# An antibody Fv against a Hyphomonas ubiquinol-cytochrome c chaperone domain-containing protein

The surface covered by this antibody was largely helical, with acidic and amide side chains lying among hydrophobic ones. It belonged to a ubiquinol-cytochrome c chaperone domain-containing protein from Hyphomonas. All structures and binding outcomes described here were computed, not measured.

Target sequence: MQEAKGFPMLWARRKRTNIKRTAGALHSGMVMASLEPALYERGLAIDTFEGRAAMVTAHASLLIPRLNAMEARDGDRLAEAVNALILDGFDASFREKGVGDSSIARKMRKLAEVHYGLGKSLAEAYAVEDNARADAVAACVRRNAICMPDKEIELADYLLVRRQWLADQPDEAFLSGALFWKSLV

Starting design: VH: QVQLVQSGAEVKKPGASVKVSCKASGYTFTDYYINWMRQAPGQGLEWMGWINPRSGSTTYADKFQGRVTFTLDTSISTAYMELSRLRSDDTAVYYCARYDAWDSSQSTFDIWGQGTLVTVSS VL: DVVMTQSPLSLPVTLGQPASISCRSSQSYVNFKGISPLHWYLQKPGQSPQLLIYEVSNRFSGVPDRFSGSGSGTDFTLKISRVEAEDVGVYYCMQSYVLRFTFGQGTKLEIK

In silico complex, binder last:
């Protein structure tokens, strides 16, 4: 869609979003929330490379749909940019671990498949009827083994409360990049 | 002092609608969800759903989905509950209560309105 | 949905004697903060409900220490060590389950 042809006056327009800078801020905050030590100490996340990546994907499953739900066109652009930054972060993590160039493409392809697969499974669970949603999310979490055993409903609760918290934020928090993820502790 | 003050009693005929108000004072209205409960005569409490004054986001209990609507006027710190297509078994006292979804020390209904009797009779 | 079952539904008690009210949840639940979100309310005659105990065992501000809560898993108990005349009313347990709320049927406490 073309930007803003329906704006009758330039003065009435909101200040344009710097997509790159704003997506960077949103991505950084989301990753910091995904790595909060309390998640791992309480068994809601598994402290391995794969477990941390799964937790990033789980948080992306909350943030990206929220960005797409904004009526402003910049929401979709931010969602695309944030997801690209997630994949860039995975690639950078492999390189920092010393994964050789010959292996990187294969490992990235596999991790992206896991990222998109888990994200899709969580999105499907979030779409379940309200009175069954927590159990659906817990079942998804269990099938993907992203938390310690017997912590699935606690993680489902975390994700759904965070999902509602994101829904409750004004669009301006996302468009400015000033979204502050409240700590567990 | 923190309080929720509700509108007065209503008498309605079957098929009509009723709108109950809940005005908050003594705290930041947008920091707490407003929940609605009802209590039919001689019966227990029943949760109807909530609205978040910050975003307007709502959830309705399954029993009331399609008949109840929660709305806000944040300029006067007031929440509204509208119940349509009233039946005689909707006769009840309706309560609002506040709730903070994130802070565990306030993850329950600590402050309640005084209640509003709605009587549905032909 | 979660079902909350209280017993007894009617509880006549002699002044000064202890009282105990049971609440059972149809499923065990602990929220993301590691806390059972099980709460107790008292509705005195002609009044709106008031919070007594939150998160199983914490007395709300101004609640006398003769009230105590305990339990875990699916089984929870409210105890009154010495019933007073002002304790008359209907007691409700309530559990939150991921932003949804369910009350027990209520226990009517009366003085014999």
């Amino acid at each position: 869609m073309q930007e803003a042809k329906g704006f009758p006056m330039l003065w009435a327009r909101r200040k344009r979003t710097n997509i790159k800078r704003t997506a960077g801020a949103l991505h950084s905050g989301m990753v910091m929330a995904s790595l909060e030590p309390a998640l791992y100490e309480r068994g809601l996340a598994i402290d391995t490379f794969e477990g941390r990546a799964a937790m990033v994907t789980a948080h992306a499953s909350l943030l990206i749909p929220r960005l797409n739900a904004m009526e402003a066109r910049d929401g979709d652009r931010l969602a695309e940019a944030v997801n690209a930054l997630i994949l860039d972060g995975f690639d950078a993590s492999f390189r920092e671990k010393g994964v050789g160039d010959s292996s990187i493409a294969r490992k990235m392809r596999k991790l992206a498949e896991v990222h998109y697969g888990l994200g899709k499974s969580l999105a499907e669970a979030y779409a379940v009827e309200d009175n069954a949603r927590a159990d659906a999310v817990a079942a998804c979490v269990r099938r993907n083994a992203i938390c310690m055993p017997d912590k699935e409903i606690e993680l489902a609760d975390y994700l759904l409360v965070r999902r509602q918290w994101l829904a409750d934020q004004p669009d301006e928090a996302f468009l400015s990049g000033a979204l502050f993820w409240k700590s567990l502790v | 002092q923190v309080q929720l003050v509700q509108s007065g009693a209503e008498v309605k005929k079957p098929g009509a609608s009723v709108k109950v108000s809940c005005k908050a004072s003594g705290y930041t209205f947008t920091d707490y969800y407003i929940n609605w409960m009802r209590q039919a005569p001689g019966q227990g409490l029943e949760w109807m759903g909530w609205i978040n004054p910050r975003s307007g986001s709502t959830t309705y209990a399954d029993k009331f989905q399609g008949r109840v609507t929660f709305t806000l006027d944040t300029s006067i710190s007031t929440a509204y509950m509208e119940l349509s297509r009233l039946r005689s078994d909707d006769t009840a006292v309706y309560y609002c209560a506040r709730y903070d979804a994130w802070d565990s020390s306030q993850s329950t209904f600590d402050i309640w309105g005084q209640g509003t009797l709605v009587t549905v009779s032909s | 949905d979660v079902v909350m079952t209280q017993s007894p539904l009617s509880l006549p008690v002699t002044l000064g004697q202890p009282a105990s009210i049971s609440c059972r949840s149809s499923q065990s639940y602990v929220n993301f903060k590691g806390i059972s979100p099980l709460h107790w309310y008292l509705q005195k005659p002609g009044q709106s409900p008031q919070l007594l105990i939150y998160e199983v065992s914490n007395r709300f501000s101004g609640v006398p220490d003769r009230f105590s809560g305990s339990g875990s898993g699916t089984d929870f108990t409210l105890k009154i060590s010495r019933v007073e005349a002002e304790d008359v009313g209907v007691y409700y347990c309530m559990q939150s389950y991921v932003l949804r709320f369910t009350f027990g049927q209520g226990t009517k406490l009366e003085i014999k």

Binder residues are marked HC (heavy chain) or LC (light chain), and unmarked residues are the target's. Numbering is sequential along each chain and follows no antibody scheme.

In the starting model, the light chain covered Ile153 to Val161 and reached Arg42, Asp130 and Asp135, while the heavy chain hydrogen-bonded to Asn131, Gln164 and Asp168. Each round modified the best design so far, called the reference.

## Round 1: HC p.Tyr33Thr/LC p.Phe32Ser

The predicted affinity of the HC p.Tyr33Thr/LC p.Phe32Ser variant decreased sharply. In the reference, HC Tyr33 hydrogen-bonded to Asp168. LC Phe32 lay against Asp157, Tyr158, Val161 and Leu184, with backbone hydrogen bonds to Arg42 and Asp157.

The variant could not be placed reliably on the target. Two short side chains probably lacked the reach of the rings they replaced, although neither change was tested alone. The starting design remained the reference.

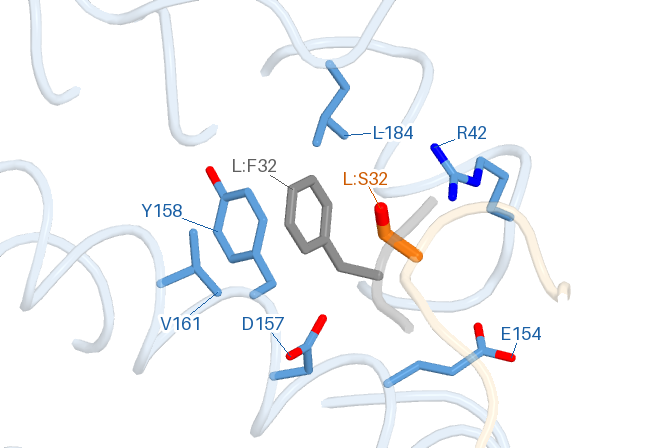
LC p.Phe32Ser on the reference pose, with the old side chain gray, the new one orange, and target residues including Tyr158, Val161 and Leu184 blue. These views use one predicted model apiece and draw its polar contacts as dashes; the text goes by what most predictions agree on, which may be fewer bonds.

## Round 2: LC p.Asn31Arg/LC p.Arg100Asn

With LC p.Asn31Arg/LC p.Arg100Asn, the antibody was predicted to bind far more loosely. LC Arg100 had formed a salt bridge with Asp130 and rested against Asn131, whereas LC Asn31 had only grazed Glu154 and Asp157.

No dependable complex emerged, and the pair was dropped. Neutral asparagine cannot form a salt bridge, and a new arginine near other acidic residues apparently did not compensate.

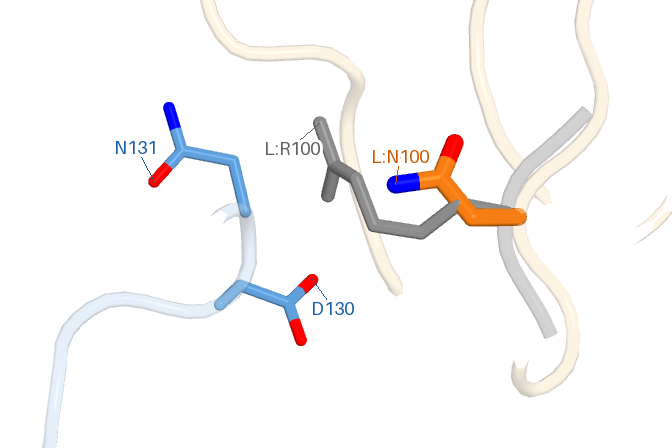
LC p.Arg100Asn on the reference pose, beside Asp130 and Asn131.

## Round 3: LC p.Val30Leu/LC p.Phe32Trp/LC p.Gly34Glu

LC p.Val30Leu/LC p.Phe32Trp/LC p.Gly34Glu left the antibody a much weaker predicted binder. On either side of LC Phe32, LC Val30 had contacted Glu154 and LC Gly34 had brushed Arg42.

All three changes enlarged CDR-L1, and one added negative charge near an acidic surface. Crowding or repulsion was plausible, but the modelled complex was too uncertain to show either. None was kept.

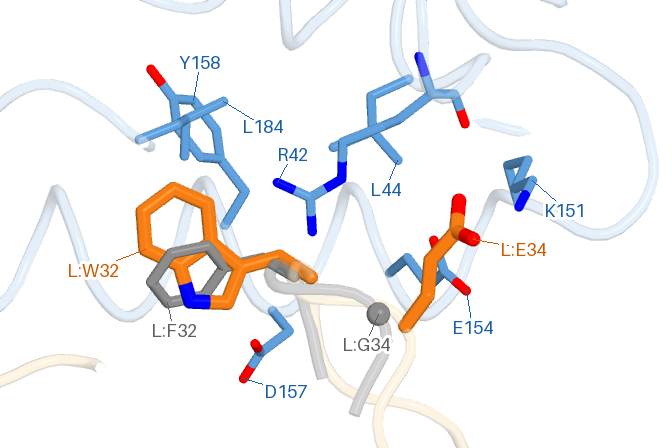
LC p.Phe32Trp/LC p.Gly34Glu on the reference pose, near Arg42, Glu154, Asp157 and Tyr158.

## Round 4: HC p.Arg54Ile/HC p.Ser55Glu/LC p.Phe32Leu

The HC p.Arg54Ile/HC p.Ser55Glu/LC p.Phe32Leu variant was computed to bind far more weakly than the reference. HC Ser55 had hydrogen-bonded to Asp168, which HC Arg54 touched only lightly.

The variant found no convincing placement and was set aside. Glutamate may have repelled Asp168 just as a neighbouring positive charge was removed, and leucine may have fitted poorly where the flat ring of LC Phe32 had lain.

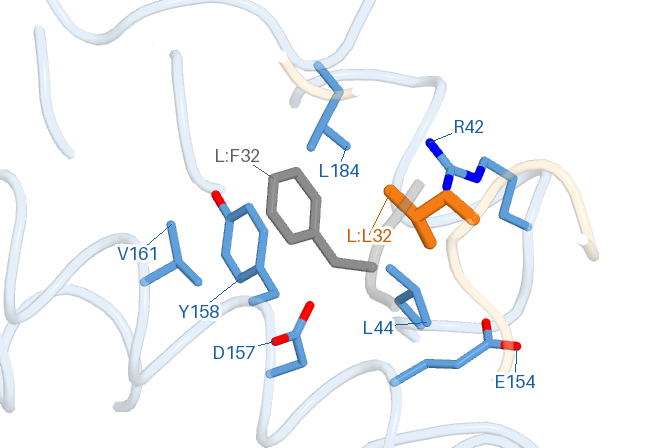
LC p.Phe32Leu on the reference pose, among Asp157, Tyr158, Val161 and Leu184.

## Round 5: HC p.Thr59Val/LC p.Gly34Leu

Predicted binding after HC p.Thr59Val/LC p.Gly34Leu deteriorated greatly, and the reference stood. HC Thr59 in CDR-H2 had made marginal contact with Asp130, as had LC Gly34 with Arg42.

Such slight contacts did not explain the result, and the new ones could not be established. Glycine may have allowed CDR-L1 a backbone shape that larger residues disfavor, which would also fit round 3.

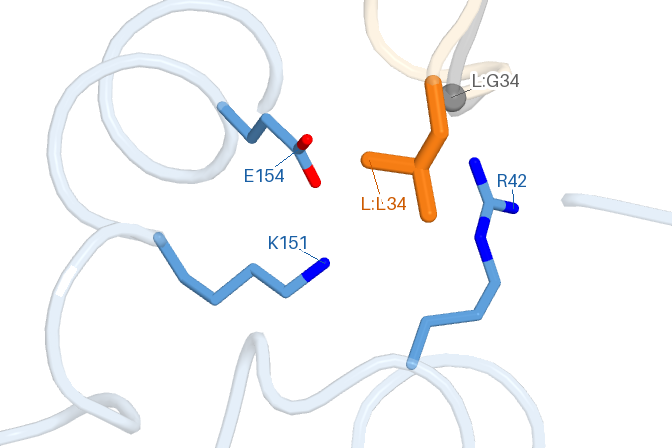
LC p.Gly34Leu on the reference pose, near Arg42, Lys151 and Glu154.

## Round 6: HC p.Trp102Val/LC p.Tyr29Asn/LC p.Arg100Gln

The computed verdict on HC p.Trp102Val/LC p.Tyr29Asn/LC p.Arg100Gln was strongly destabilizing for binding. HC Trp102 in CDR-H3 had covered Val161, Arg162 and Lys182. LC Tyr29 had leaned on Ile153 and hydrogen-bonded to Asp157, and LC Arg100 had paired with Asp130.

The variant had no well-defined binding position and was discarded. The loss of either aromatic side chain, or of the charge, could have been responsible.

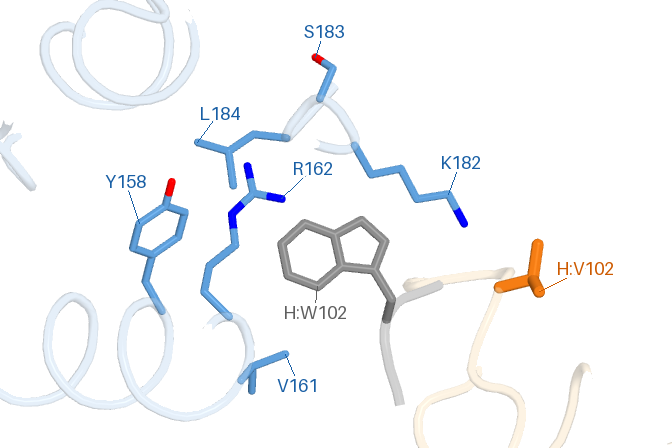
HC p.Trp102Val on the reference pose, beside Val161, Arg162 and Lys182.

## Round 7: LC p.Tyr97Trp

The modelled affinity of the LC p.Tyr97Trp variant decreased steeply. LC Tyr97 in CDR-L3 had sat against Ala134 and Ile153 while hydrogen-bonding to Asp135.

This single change was enough to leave no reliable complex, so aromatic character alone did not suffice. Tryptophan probably fitted badly or could not replace the hydroxyl's bond. The starting design was still the reference.

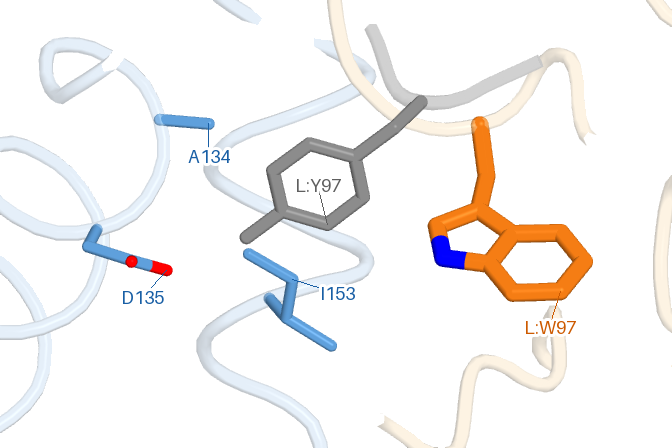
LC p.Tyr97Trp on the reference pose, with Ala134, Asp135 and Ile153.

## Round 8: LC p.Phe32Tyr

With LC p.Phe32Tyr, the antibody was predicted to bind more tightly, and this variant became the reference. Tyrosine kept both backbone hydrogen bonds and the packing against Tyr158, Val161 and Leu184, though not that against Asp157.

Elsewhere, LC Tyr97 gained contact with Asp157 and a hydrogen bond to the Ile153 backbone. HC Trp102 traded packing against Arg162 and Lys182 for a backbone hydrogen bond to Lys182, and HC Asn52 lost its packing against Asp168. The added hydroxyl had no identified partner, so the benefit may have come from a small resettling around a preserved ring.

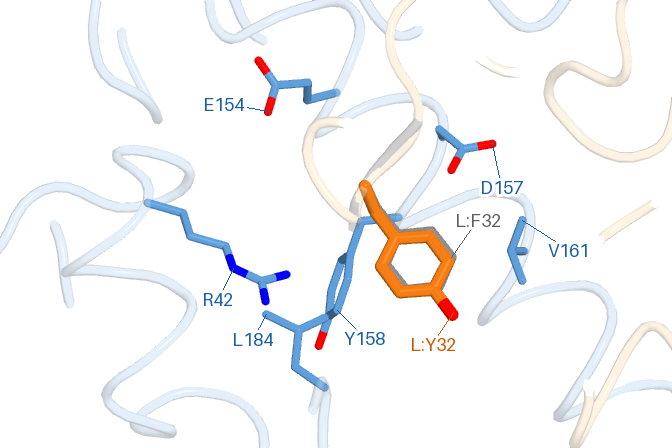
LC p.Phe32Tyr among Arg42, Asp157, Tyr158, Val161 and Leu184.

## Round 9: HC p.Arg54Gly/HC p.Asp100Glu

HC p.Arg54Gly/HC p.Asp100Glu made the antibody a stronger predicted binder, and both changes were carried forward. Neither position, in CDR-H2 and CDR-H3 respectively, touched the target consistently before or after. The contacts therefore offered no explanation, although an indirect effect on loop shape was possible.

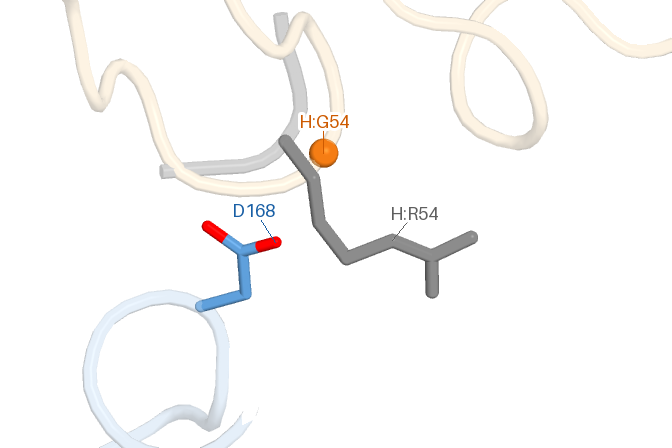
HC p.Arg54Gly, shown with Asp168.

## Round 10: HC p.Asn52Ser/HC p.Gly54Arg/HC p.Ser104Pro

The HC p.Asn52Ser/HC p.Gly54Arg/HC p.Ser104Pro variant was computed to bind more strongly than the reference and replaced it. HC Ser52 kept asparagine's hydrogen bond to Asp168. The restored HC Arg54 lay against that same acidic residue, and HC Pro104 just reached Val161. Neither of their predecessors had made a lasting contact.

Hydrogen bonds returned between LC Tyr29 and Asp157 and between LC Tyr97 and Asp135, as did the contact of LC Leu99 with Val161. A close approach of like charges, HC Asp62 and the target's Glu129, disappeared. HC Trp102 lost contact with Val161, and LC Tyr97 its bond to the Ile153 backbone. Charge complementarity or a stiffer CDR-H3 may have helped, but no single change could be credited.

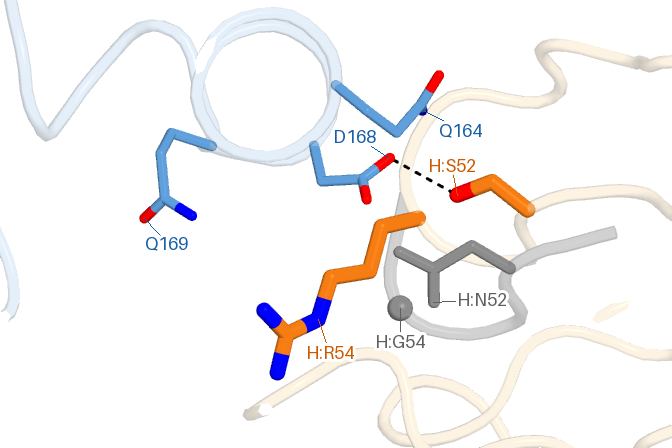
HC p.Asn52Ser/HC p.Gly54Arg beside Gln164, Asp168 and Gln169.

## Round 11: HC p.Asp110Glu

Predicted binding after HC p.Asp110Glu remained comparable. Neither acid at this CDR-H3 position engaged the target steadily, which probably explained the tolerance. HC Tyr33 gained a hydrogen bond to Gln164 without evident benefit, and the change was not adopted.

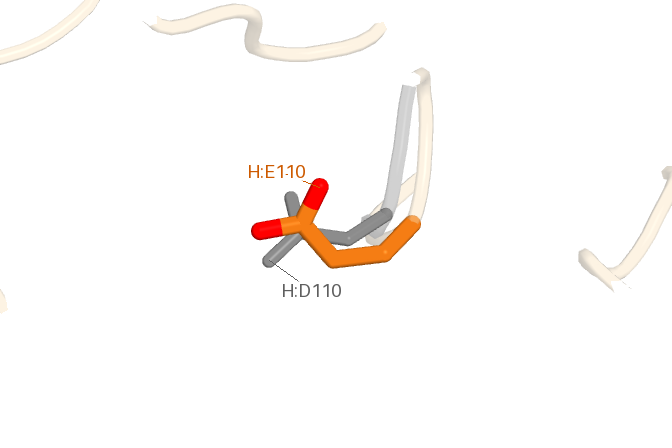
HC p.Asp110Glu, with no target residue near enough to draw.

## Round 12: HC p.Thr59Asn/LC p.Leu99Tyr

The computed verdict on HC p.Thr59Asn/LC p.Leu99Tyr was destabilizing for binding. HC Thr59 had by now settled against Asp130, which asparagine scarcely reached. LC Tyr99 retained leucine's contacts with Val161 and Gln164.

Elsewhere, hydrogen bonds from the LC Lys33 backbone to Arg42 and from LC Tyr97 to Asp135 were lost. The larger ring may have nudged the light chain aside, though the heavy-chain change could also have contributed. Neither was retained.

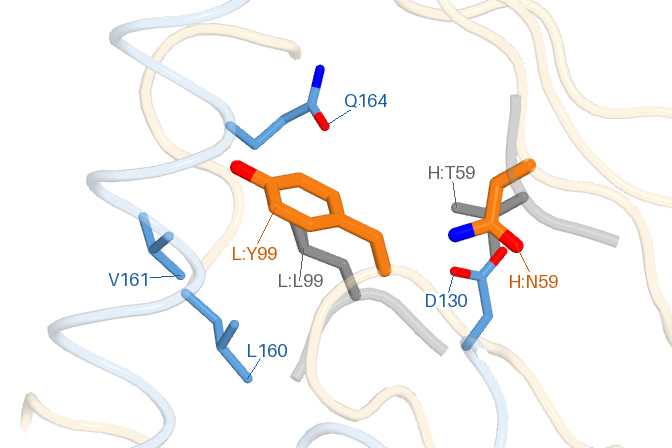
HC p.Thr59Asn/LC p.Leu99Tyr with Asp130, Leu160, Val161 and Gln164.

## Round 13: HC p.Arg54Lys/HC p.Glu100Asp/LC p.Lys33Leu

The predicted affinity of the HC p.Arg54Lys/HC p.Glu100Asp/LC p.Lys33Leu variant decreased greatly. In the reference, HC Arg54 met Asp168 and the LC Lys33 backbone bonded to Arg42.

The variant sat differently on the target. LC Leu33 lay against Phe49, Glu50 and Leu111, while HC Lys54 approached the like charge of the target's Arg52. HC position 100 still made no steady contact. Leucine may have favored another hydrophobic patch, but the cause of the move was not isolated. The reference was kept.

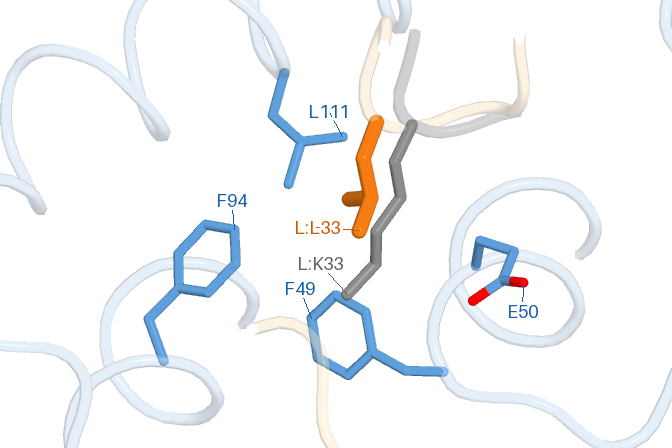
LC p.Lys33Leu near Phe49, Glu50, Phe94 and Leu111, with the reference binder laid onto the variant's pose.

## Round 14: HC p.Ser55Trp/LC p.Tyr32Val/LC p.Lys33Met

With HC p.Ser55Trp/LC p.Tyr32Val/LC p.Lys33Met, the antibody was expected to bind far more loosely. The changes replaced a small hydrogen-bonding partner of Asp168 with a bulky one, removed the ring lying against Asp157, Tyr158, Val161 and Leu184, and altered both residues whose backbones held Arg42.

No trustworthy arrangement resulted, and the variant was discarded. As in rounds 1 and 4, disturbing both regions together probably cost too much.

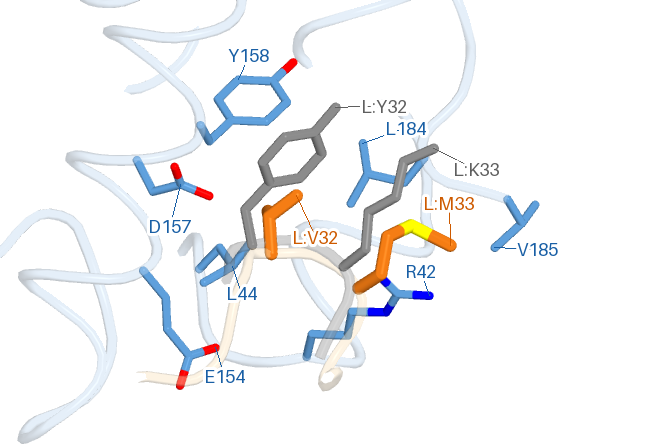
LC p.Tyr32Val/LC p.Lys33Met on the reference pose, near Arg42, Asp157, Tyr158 and Leu184.

## The resulting design and the target's preferences

The round 10 design was the best overall, with far better predicted binding than the start. Its net changes were HC p.Asn52Ser/HC p.Asp100Glu/HC p.Ser104Pro/LC p.Phe32Tyr.

Final design: VH: QVQLVQSGAEVKKPGASVKVSCKASGYTFTDYYINWMRQAPGQGLEWMGWISPRSGSTTYADKFQGRVTFTLDTSISTAYMELSRLRSDDTAVYYCARYEAWDPSQSTFDIWGQGTLVTVSS VL: DVVMTQSPLSLPVTLGQPASISCRSSQSYVNYKGISPLHWYLQKPGQSPQLLIYEVSNRFSGVPDRFSGSGSGTDFTLKISRVEAEDVGVYYCMQSYVLRFTFGQGTKLEIK

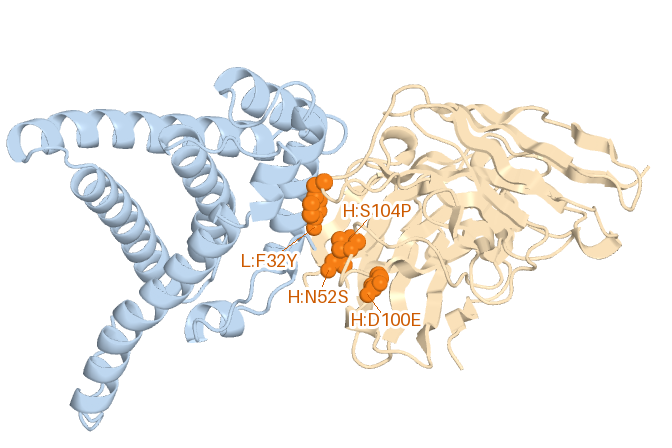
The whole final complex, with the target pale blue, the binder pale orange, and side chains that differ from the start as orange spheres.

The predictions most clearly favored two tyrosines, each tested by a single change: LC Tyr32 against Asp157, Tyr158, Val161 and Leu184, and LC Tyr97 against Ile153 with a hydrogen bond to Asp135.

Other preferences rested on modelled contacts and grouped changes. The light chain was suited by LC Tyr29 bonding to Asp157, aliphatic LC Val98 and LC Leu99 over Leu160 and Val161, and positive LC Arg100 opposite Asp130. In the heavy chain, the predictions favored hydroxyl groups around Asp168, from HC Tyr33, HC Ser52 and HC Ser55, with HC Arg54 alongside. HC Trp50 and HC Ser57 engaged Gln164.

The predictions argued directly against tryptophan at LC 97. Less conclusively, they disfavored removing the ring at LC 32, replacing LC Lys33 or LC Gly34, enlarging LC Leu99, neutralizing LC Arg100, and placing an acidic or bulky side chain at HC 55.